The target was a DUF2293 domain-containing protein from Hyphomicrobiales.

Target sequence: MTTKRQQAIAKALTSTIPRVPYFDAEAIRGAAGSRRMRDLPPATALWLAAVAYIRHAHTDYDTLLDDGYGRDAARFFVVDAINDVLDRWGATRRLEPDATDEGDDLASGRIDDDQE

Starting antibody Fv, with VH and VL each numbered sequentially: VH: EVQLLESGGGLVQPGGSLRLSCAASGFSISSDPMSWVRQAPGKGLEWVSSILRSRDRTYYADSVKGRFTISRDNSKNTLYLQMNSLRAEDTAVYYCARLDFYAGGQFAALDVWGQGTTVTVSS VL: QAVLTQPASLSASPGASASLTCTLRSGINVGYRFIYWYQQKPGSPPQYLLRYYSDSFKQQGSGVPSRFSGSKDASANAGILLISGLQSEDEADYYCMIRQLFVVVFGGGTKLTVL

Predicted complex (target, then binder):
């Protein structure tokens, strides 16, 4: 269906996070190509998917939420950790401290935000 | 009004053990992450350990892993540091500190410190 | 090699400015990281001064005078604490800090002498 779109996402992945490990790349590519992201430009979808993946898979963000810390505080605390992963994966782009997590629901495959 | 008070320091021989206490007043010790930071005589600050709201969410500097254990007793509003297998290089003033986790607009700073308790490891 | 490197000492005159540097080791980019600063006077615990990411993302500690400010020198991979209008009470040890969640690393500290 989206063969050209899948190619654009794969190109964006290689240009954005060239040293991402294969297993992580598969998860990020899948999330960026998901139905929930199909209306986004491919590079935008890839970026949001990568950031969301790193936040949930490679930081303590979810652990902080489970411990009862607020989303804003948890998001702020993990920005440096996300940027460390992006640096190891060869990204030139970084997350700003005020970056939202609004794209996480699109990328992560989580059921919506009506959880308490 | 928010205060932290350390105690339990003293003189101990290498290989010995001590338990440090940090009594909190003016806030609940379970509300914010808590840390231990030490300072050897004439030296700089060295982070030792932190604990989250969940008592099993603990973090340690490599220099103390396996020897030190951070814990807390919420009913006594007190943070602890159990120090085992003490070495001469553990000699320091030990501070407890609160990590201000989004409260008061001072995100992620160690904003409240105790006065410290002195540990001397000497044979 | 140390994660954060600070000069051991620095001297400056009353009324002048002091620029205290905190150099991050190779592999840690100062541009995308918060740098925290602490002041410690003899016999006292450290006191939080400020944190700096950029002019858009910075915070002054409670009660800390505006003559204390943060910045960065990207070419040197360093955080900077600037103290303008130096006063005798600014004589202290100054520590920079970075963290990843609750893992914390301090610099070695700079003793600032005001004479």
């Amino acid at each position: 269906m989206t063969t050209k779109r899948q190619q654009a996402i794969a190109k964006a992945l290689t240009s954005t996070i060239p040293r991402v490990p294969y297993f992580d790349a598969e998860a990020i590519r899948g999330a960026a190509g998901s139905r929930r992201m199909r209306d986004l430009p491919p590079a935008t979808a890839l970026w949001l998917a990568a950031v969301a993946y790193i936040r949930h898979a490679h930081t303590d963000y979810d652990t902080l939420l489970d411990d009862g810390y607020g989303r804003d505080a948890a998001r702020f605390f993990v920005v440096d950790a996300i940027n460390d992963v992006l640096d190891r994966w060869g990204a030139t782009r970084r997350l700003e401290p005020d970056a939202t997590d609004e794209g996480d629901d699109l990328a992560s495959g989580r059921i919506d935000d009506d959880q308490e | 009004e928010v205060q932290l008070l350390e105690s339990g320091g003293g003189l101990v021989q290498p290989g010995g053990s001590l338990r440090l206490s940090c009594a909190a007043s003016g806030f609940s010790i379970s509300s914010d992450p808590m840390s231990w930071v030490r300072q050897a005589p004439g030296k700089g600050l060295e982070w030792v350990s932190s604990i989250l709201r969940s008592r099993d969410r603990t973090y340690y500097a490599d220099s103390v892993k396996g020897r030190f254990t951070i814990s807390r007793d919420n009913s006594k509003n007190t943070l602890y540091l159990q120090m085992n297998s003490l070495r001469a290089e553990d000699t320091a003033v030990y501070y407890c500190a609160r990590l201000d986790f989004y409260a008061g607009g001072q995100f992620a700073a160690l904003d409240v410190w105790g006065q410290g308790t002195t540990v001397t490891v000497s044979s | 090699q140390a994660v954060l490197t600070q000069p051991a000492s620095l001297s400056a005159s009353p009324g002048a400015s002091a620029s205290l540097t905190c150099t991050l080791r190779s592999g840690i980019n100062v541009g995308y990281r918060f740098i925290y600063w602490y002041q410690q006077k003899p016999g006292s615990p450290p006191q939080y001064l400020l944190r700096y990411y950029s002019d858009s993302f910075k915070q002054q500690g409670s009660g800390v005078p505006s003559r204390f400010s943060g910045s960065k020198d990207a070419s040197a991979n360093a955080g900077i604490l600037l103290i303008s209008g130096l006063q005798s009470e600014d004589e202290a040890d100054y520590y920079c800090m970075i963290r990843q969640l609750f893992v914390v690393v301090f610099g070695g500290g700079t003793k600032l002498t005001v004479l």

All structures and effects on binding were predicted by computer, not measured.

Trial 1 introduced VH A108→I and VL Y32→Q, and the design ranked far lower than the start. VH A108 had rested against target F77, and VL Y32 against target N83 and R94. The variant could not be placed reliably on the target, so crowding by isoleucine and loss of the tyrosine ring were only possible explanations.

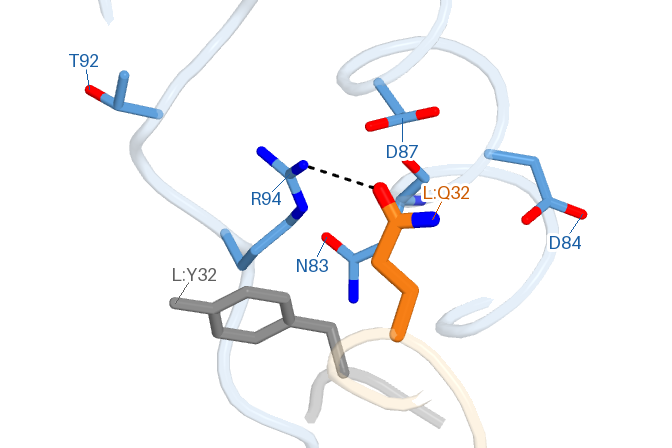
VL Y32→Q near target N83, D87 and R94, with the old side chain gray, the new one orange and target residues blue. Throughout, dashed lines are the polar contacts of just the one model drawn; the text counts only contacts that most of the models share.

Trial 2 applied VL G27→N and VL Y36→M to the starting design, and predicted affinity fell sharply. VL G27 had only grazed target D87, VL Y36 had no lasting target contact, and no dependable complex emerged. The contacts did not explain the loss, though both residues may have supported the antibody's own shape.

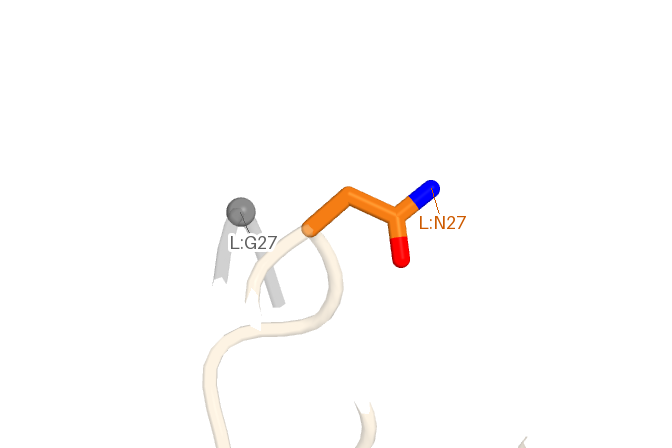
VL G27→N, with no target residue near enough to be drawn.

In trial 3, VH S54→V with VH F101→I was predicted to be strongly deleterious. VH S54 had made a backbone hydrogen bond with target D67, while VH F101 had covered the largely hydrophobic patch of target L64, Y69, A73 and F77. The new binding geometry was too uncertain to interpret, and the start remained the running best.

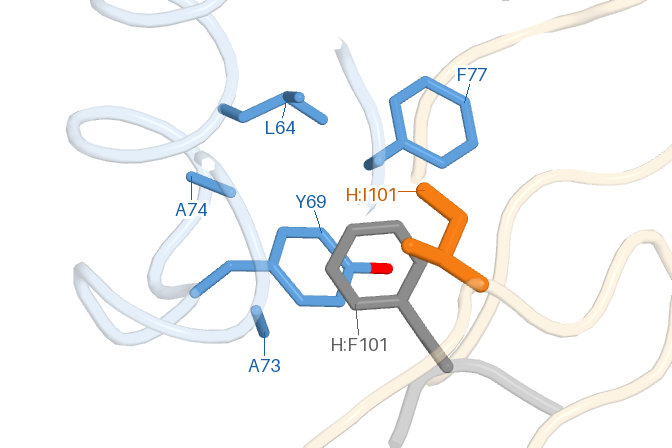
VH F101→I among target L64, Y69, A73 and F77.

Trial 4 combined VL F34→W and VL L101→M, giving a better predicted binder. In CDR-L1, tryptophan kept the contacts with target F76 and P97, and added packing and a backbone hydrogen bond with D80. In CDR-L3, methionine retained target D60, F77 and V78 and reached T59 and A81 too. A broader ring and a longer, flexible chain may have filled this surface more fully. Both substitutions were carried forward.

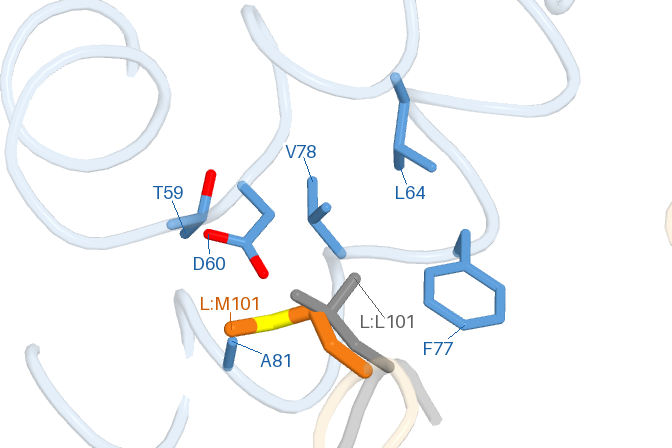
VL L101→M beside target T59, D60, F77, V78 and A81.

Trial 5, VH Y59→V with VL Y32→H, ranked lower than the running best. Valine lost the tyrosine's hydrogen bond to target D60. Histidine gave up packing against target N83 but formed hydrogen bonds with D87 and R94. Elsewhere, VL R33 gained a salt bridge to target D80, VH R57 lost one to target D67, and VL M101 left target F77. The new polar contacts apparently did not cover the losses.

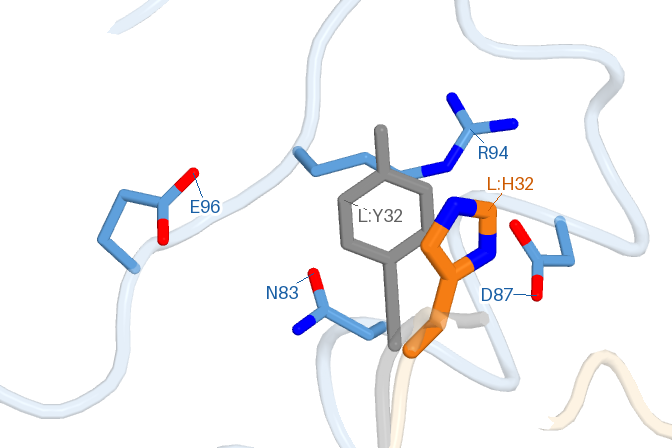
VL Y32→H near target N83, D87, R94 and E96.

Trial 6 made VL Y53→D, VL R99→Y and VL F102→P, a set predicted to be very harmful. VL Y53 had hydrogen-bonded to target N83 and the L95 backbone while lying against P97. The other two had touched target F77, with VL F102 also meeting target L64. No trustworthy placement resulted. Aspartate may have been repelled by this acidic surface, or the other substitutions may have distorted CDR-L3.

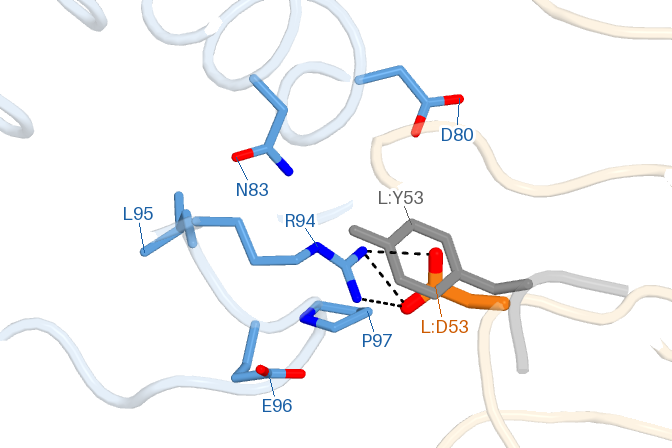
VL Y53→D near target D80, N83, L95, E96 and P97.

With VH R53→I and VL M101→W in trial 7, predicted affinity fell steeply. VH R53 had made hydrogen bonds along target D67, G68 and Y69, and VL M101 had nestled among target T59, D60, F77, V78 and A81. The complex became uncertain. Isoleucine's inability to form side-chain hydrogen bonds and tryptophan's rigid bulk were both plausible causes.

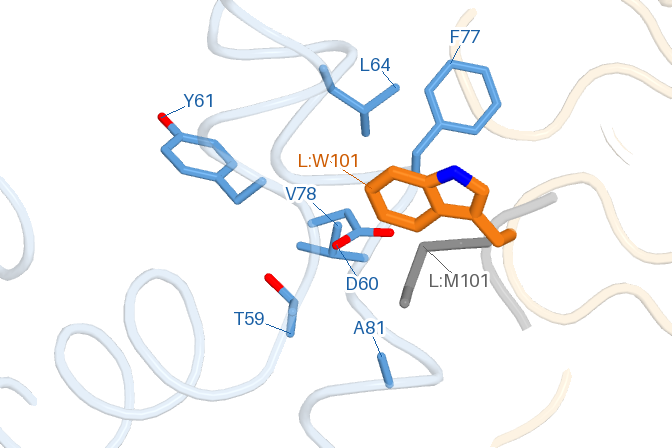
VL M101→W among target T59, D60, F77, V78 and A81.

Trial 8 paired VH P33→I with VL F57→Y and ranked higher. In CDR-H1, isoleucine touched target F77 where proline had touched Y69. In CDR-L2, tyrosine preserved the packing along target E96, P97 and D98 and added a hydrogen bond to D98. A hydroxyl probably suited this acidic loop, although the two effects were not separated. This design became the running best.

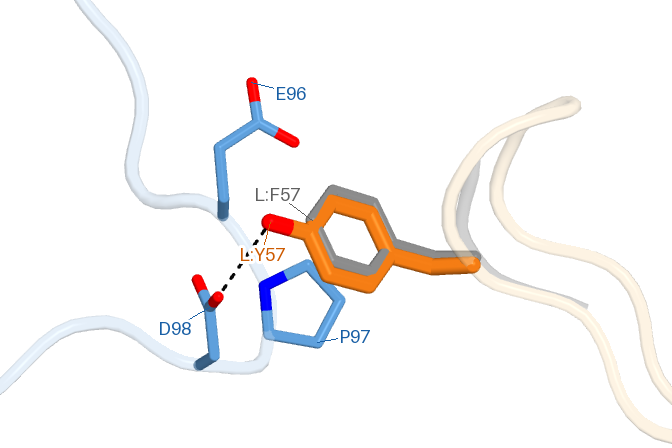
VL F57→Y alongside target E96, P97 and D98.

Trial 9 altered CDR-L1 with VL N29→P, VL Y32→R and VL R33→F, producing a much poorer predicted binder. Arginine replaced tyrosine's contacts at target N83 and R94 with salt bridges to D84 and D87. Phenylalanine lost its position's bridge to target D84 and scarcely met D80, while proline lost a faint contact with D87. Hydrogen bonds from VL W34 to target D80 and from VL Y53 to target N83 also vanished, suggesting that charge pairing could not replace the loop's fit.

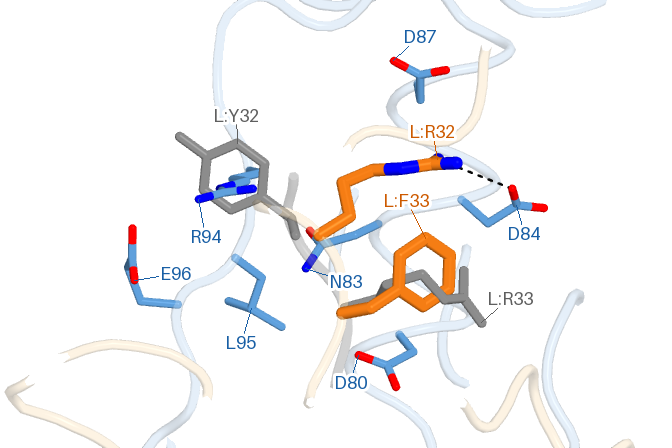
VL Y32→R and VL R33→F near target D80, N83, D84, D87 and R94.

In trial 10, VH I33→V, VH F107→I and VL M101→Q were together predicted to be neutral. Valine lost target F77, and isoleucine only brushed target F76 where the ring had covered A73, F76 and F77. Glutamine kept methionine's contacts and added a hydrogen bond to the target D60 backbone, while VH S54 gained one to target D67. These gains may have offset the thinner packing. The running best was unchanged.

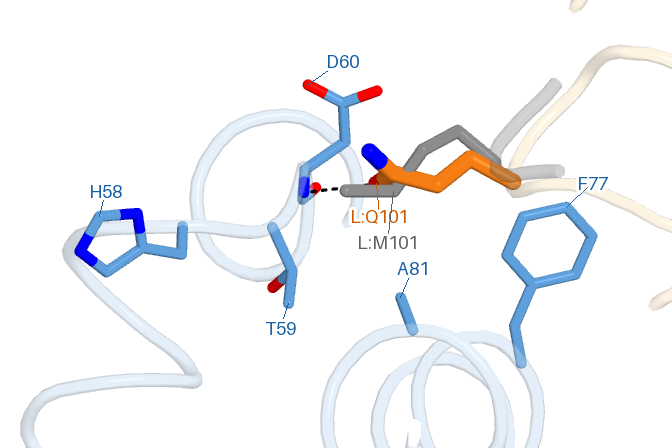
VL M101→Q beside target T59, D60 and A81.

Trial 11 placed VH S54→R and VH R55→K in CDR-H2, and the design ranked about level. Arginine turned a marginal contact with target D67 into packing and a salt bridge, while VH position 55 made no steady contact with either side chain. VH R57 gained packing against target D67 as VH L52 lost it, so contacts seemed mainly redistributed. Neither substitution was kept.

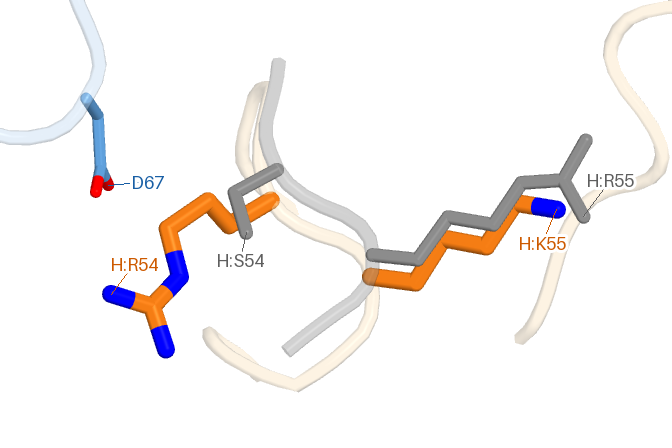
VH S54→R and VH R55→K with target D67.

Trial 12, VH F107→L with VL F102→L, was predicted to be harmless but was not adopted. The VH leucine retained only a glancing contact with target F76. The VL leucine held target D60 and F77 but released L64, which VH L52 picked up. Neither ring appeared essential when a hydrophobic side chain replaced it.

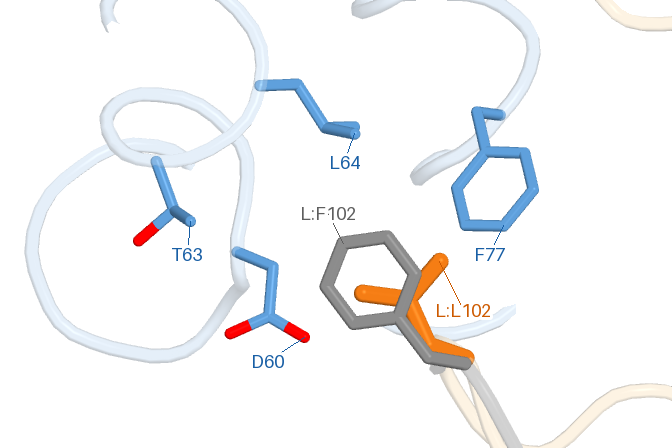
VL F102→L near target D60, T63, L64 and F77.

Trial 13 tested VL Y32→R and VL R99→G, which ranked far lower. The tyrosine had engaged target N83 and R94, and VL R99 had leaned on target F77. No reliable arrangement was found for the variant. Glycine may have removed packing and loosened CDR-L3, but this was also another losing design without VL Y32.

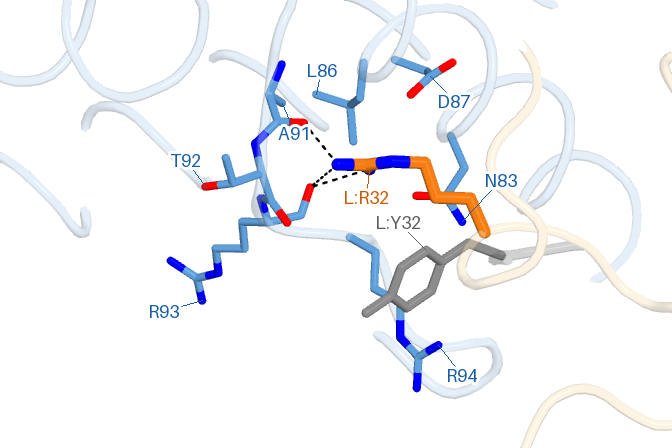
VL Y32→R near target N83, L86, D87 and R94.

After VL Y57→R and VL F102→W in trial 14, predicted affinity fell by a wide margin. Arginine traded tyrosine's packing and hydrogen bond at target D98 for salt bridges to E96 and D98. Tryptophan kept target D60, L64 and F77, while VL Y53 lost its hydrogen bond to the target L95 backbone. These modest shifts did not readily account for so large a drop.

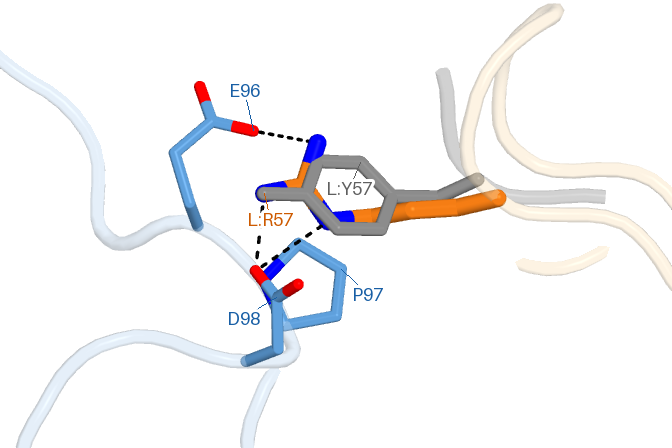
VL Y57→R alongside target E96, P97 and D98.

Trial 15 combined VL R33→Y with the reversions VL W34→F and VL Y57→F, and was predicted to be highly deleterious. It removed the charge that had paired with target D84, the hydroxyl that had bonded to D98, and the tryptophan beside D80 and P97. The variant had no clear binding mode. Both phenylalanines had been compatible with the starting interface, which cast suspicion on losing VL R33 without isolating it.

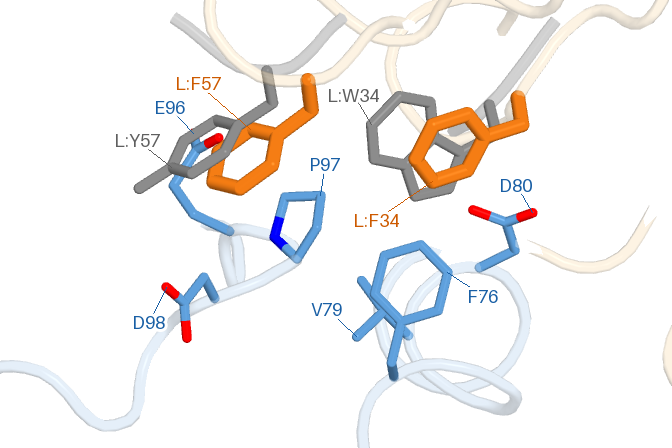
VL Y57→F and VL W34→F near target F76, D80, P97 and D98.

Trial 16 introduced VH R55→K, VH D100→Y and VH F101→I, a combination predicted to be beneficial, and it was kept. The first two positions had no stable target contact before or after. In CDR-H3, isoleucine retained target Y69, A73 and F77 but lost L64. VH I33 gained packing against target Y69 as VH R53 lost a backbone hydrogen bond there, and VL R99 gained a hydrogen bond to the target F77 backbone. Removing a negative charge may have helped against an acidic site. Since VH I101 was tolerated here, the loss in trial 3 may have reflected VH S54→V or the different background.

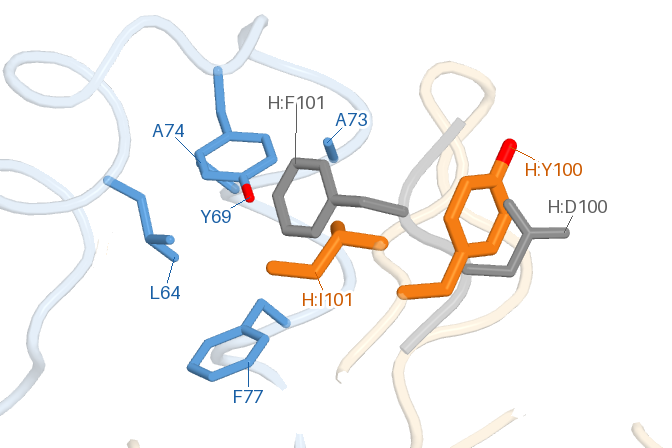
VH F101→I and VH D100→Y with target L64, Y69, A73 and F77.

The design from trial 16 was the best overall and ranked far higher than the start. It carried VH P33→I, R55→K, D100→Y and F101→I, with VL F34→W, F57→Y and L101→M, and its interface was predicted with confidence.

Final sequence: VH: EVQLLESGGGLVQPGGSLRLSCAASGFSISSDIMSWVRQAPGKGLEWVSSILRSKDRTYYADSVKGRFTISRDNSKNTLYLQMNSLRAEDTAVYYCARLYIYAGGQFAALDVWGQGTTVTVSS VL: QAVLTQPASLSASPGASASLTCTLRSGINVGYRWIYWYQQKPGSPPQYLLRYYSDSYKQQGSGVPSRFSGSKDASANAGILLISGLQSEDEADYYCMIRQMFVVVFGGGTKLTVL

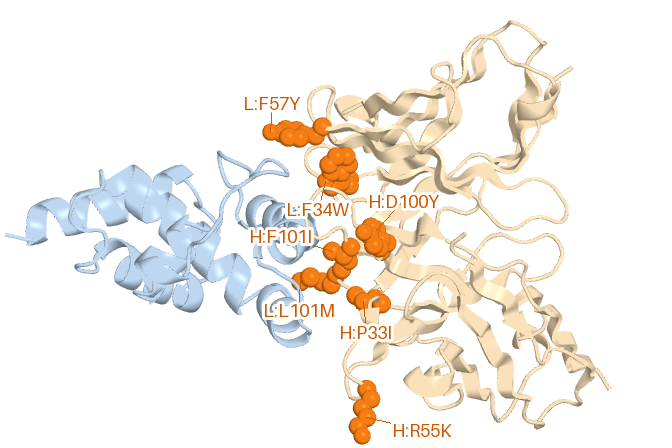
The final complex, with the target pale blue, the binder pale orange and side chains that differ from the start as orange spheres.

Overall, the predictions favored hydrophobic cover over target L64, Y69, A73 and F77, supplied by VH I33, VH I101 and VL F102 with help from the long side chain of VL R99. Aliphatic residues could serve there as well as rings. Beside target T59, D60 and A81, they favored a flexible, unbranched methionine or glutamine at VL position 101. Around target P97 they favored the aromatics VL W34, Y53 and Y57, which combined packing with hydrogen bonds. VL Y32 against target N83 and R94, VL R33 paired with target D84, and VH R53 and S54 along target D67 to Y69 supplied further anchors.

The predictions disfavored designs that replaced VL Y32, R33, Y53 or R99, or VH R53, as well as those with tryptophan at VL position 101 or 102, or with VL G27 and Y36 changed together. Each of these substitutions came with others, so individual blame remained uncertain. Despite the site's acidity, designs that added arginine salt bridges ranked level at best, and far lower where arginine displaced a well-packed tyrosine.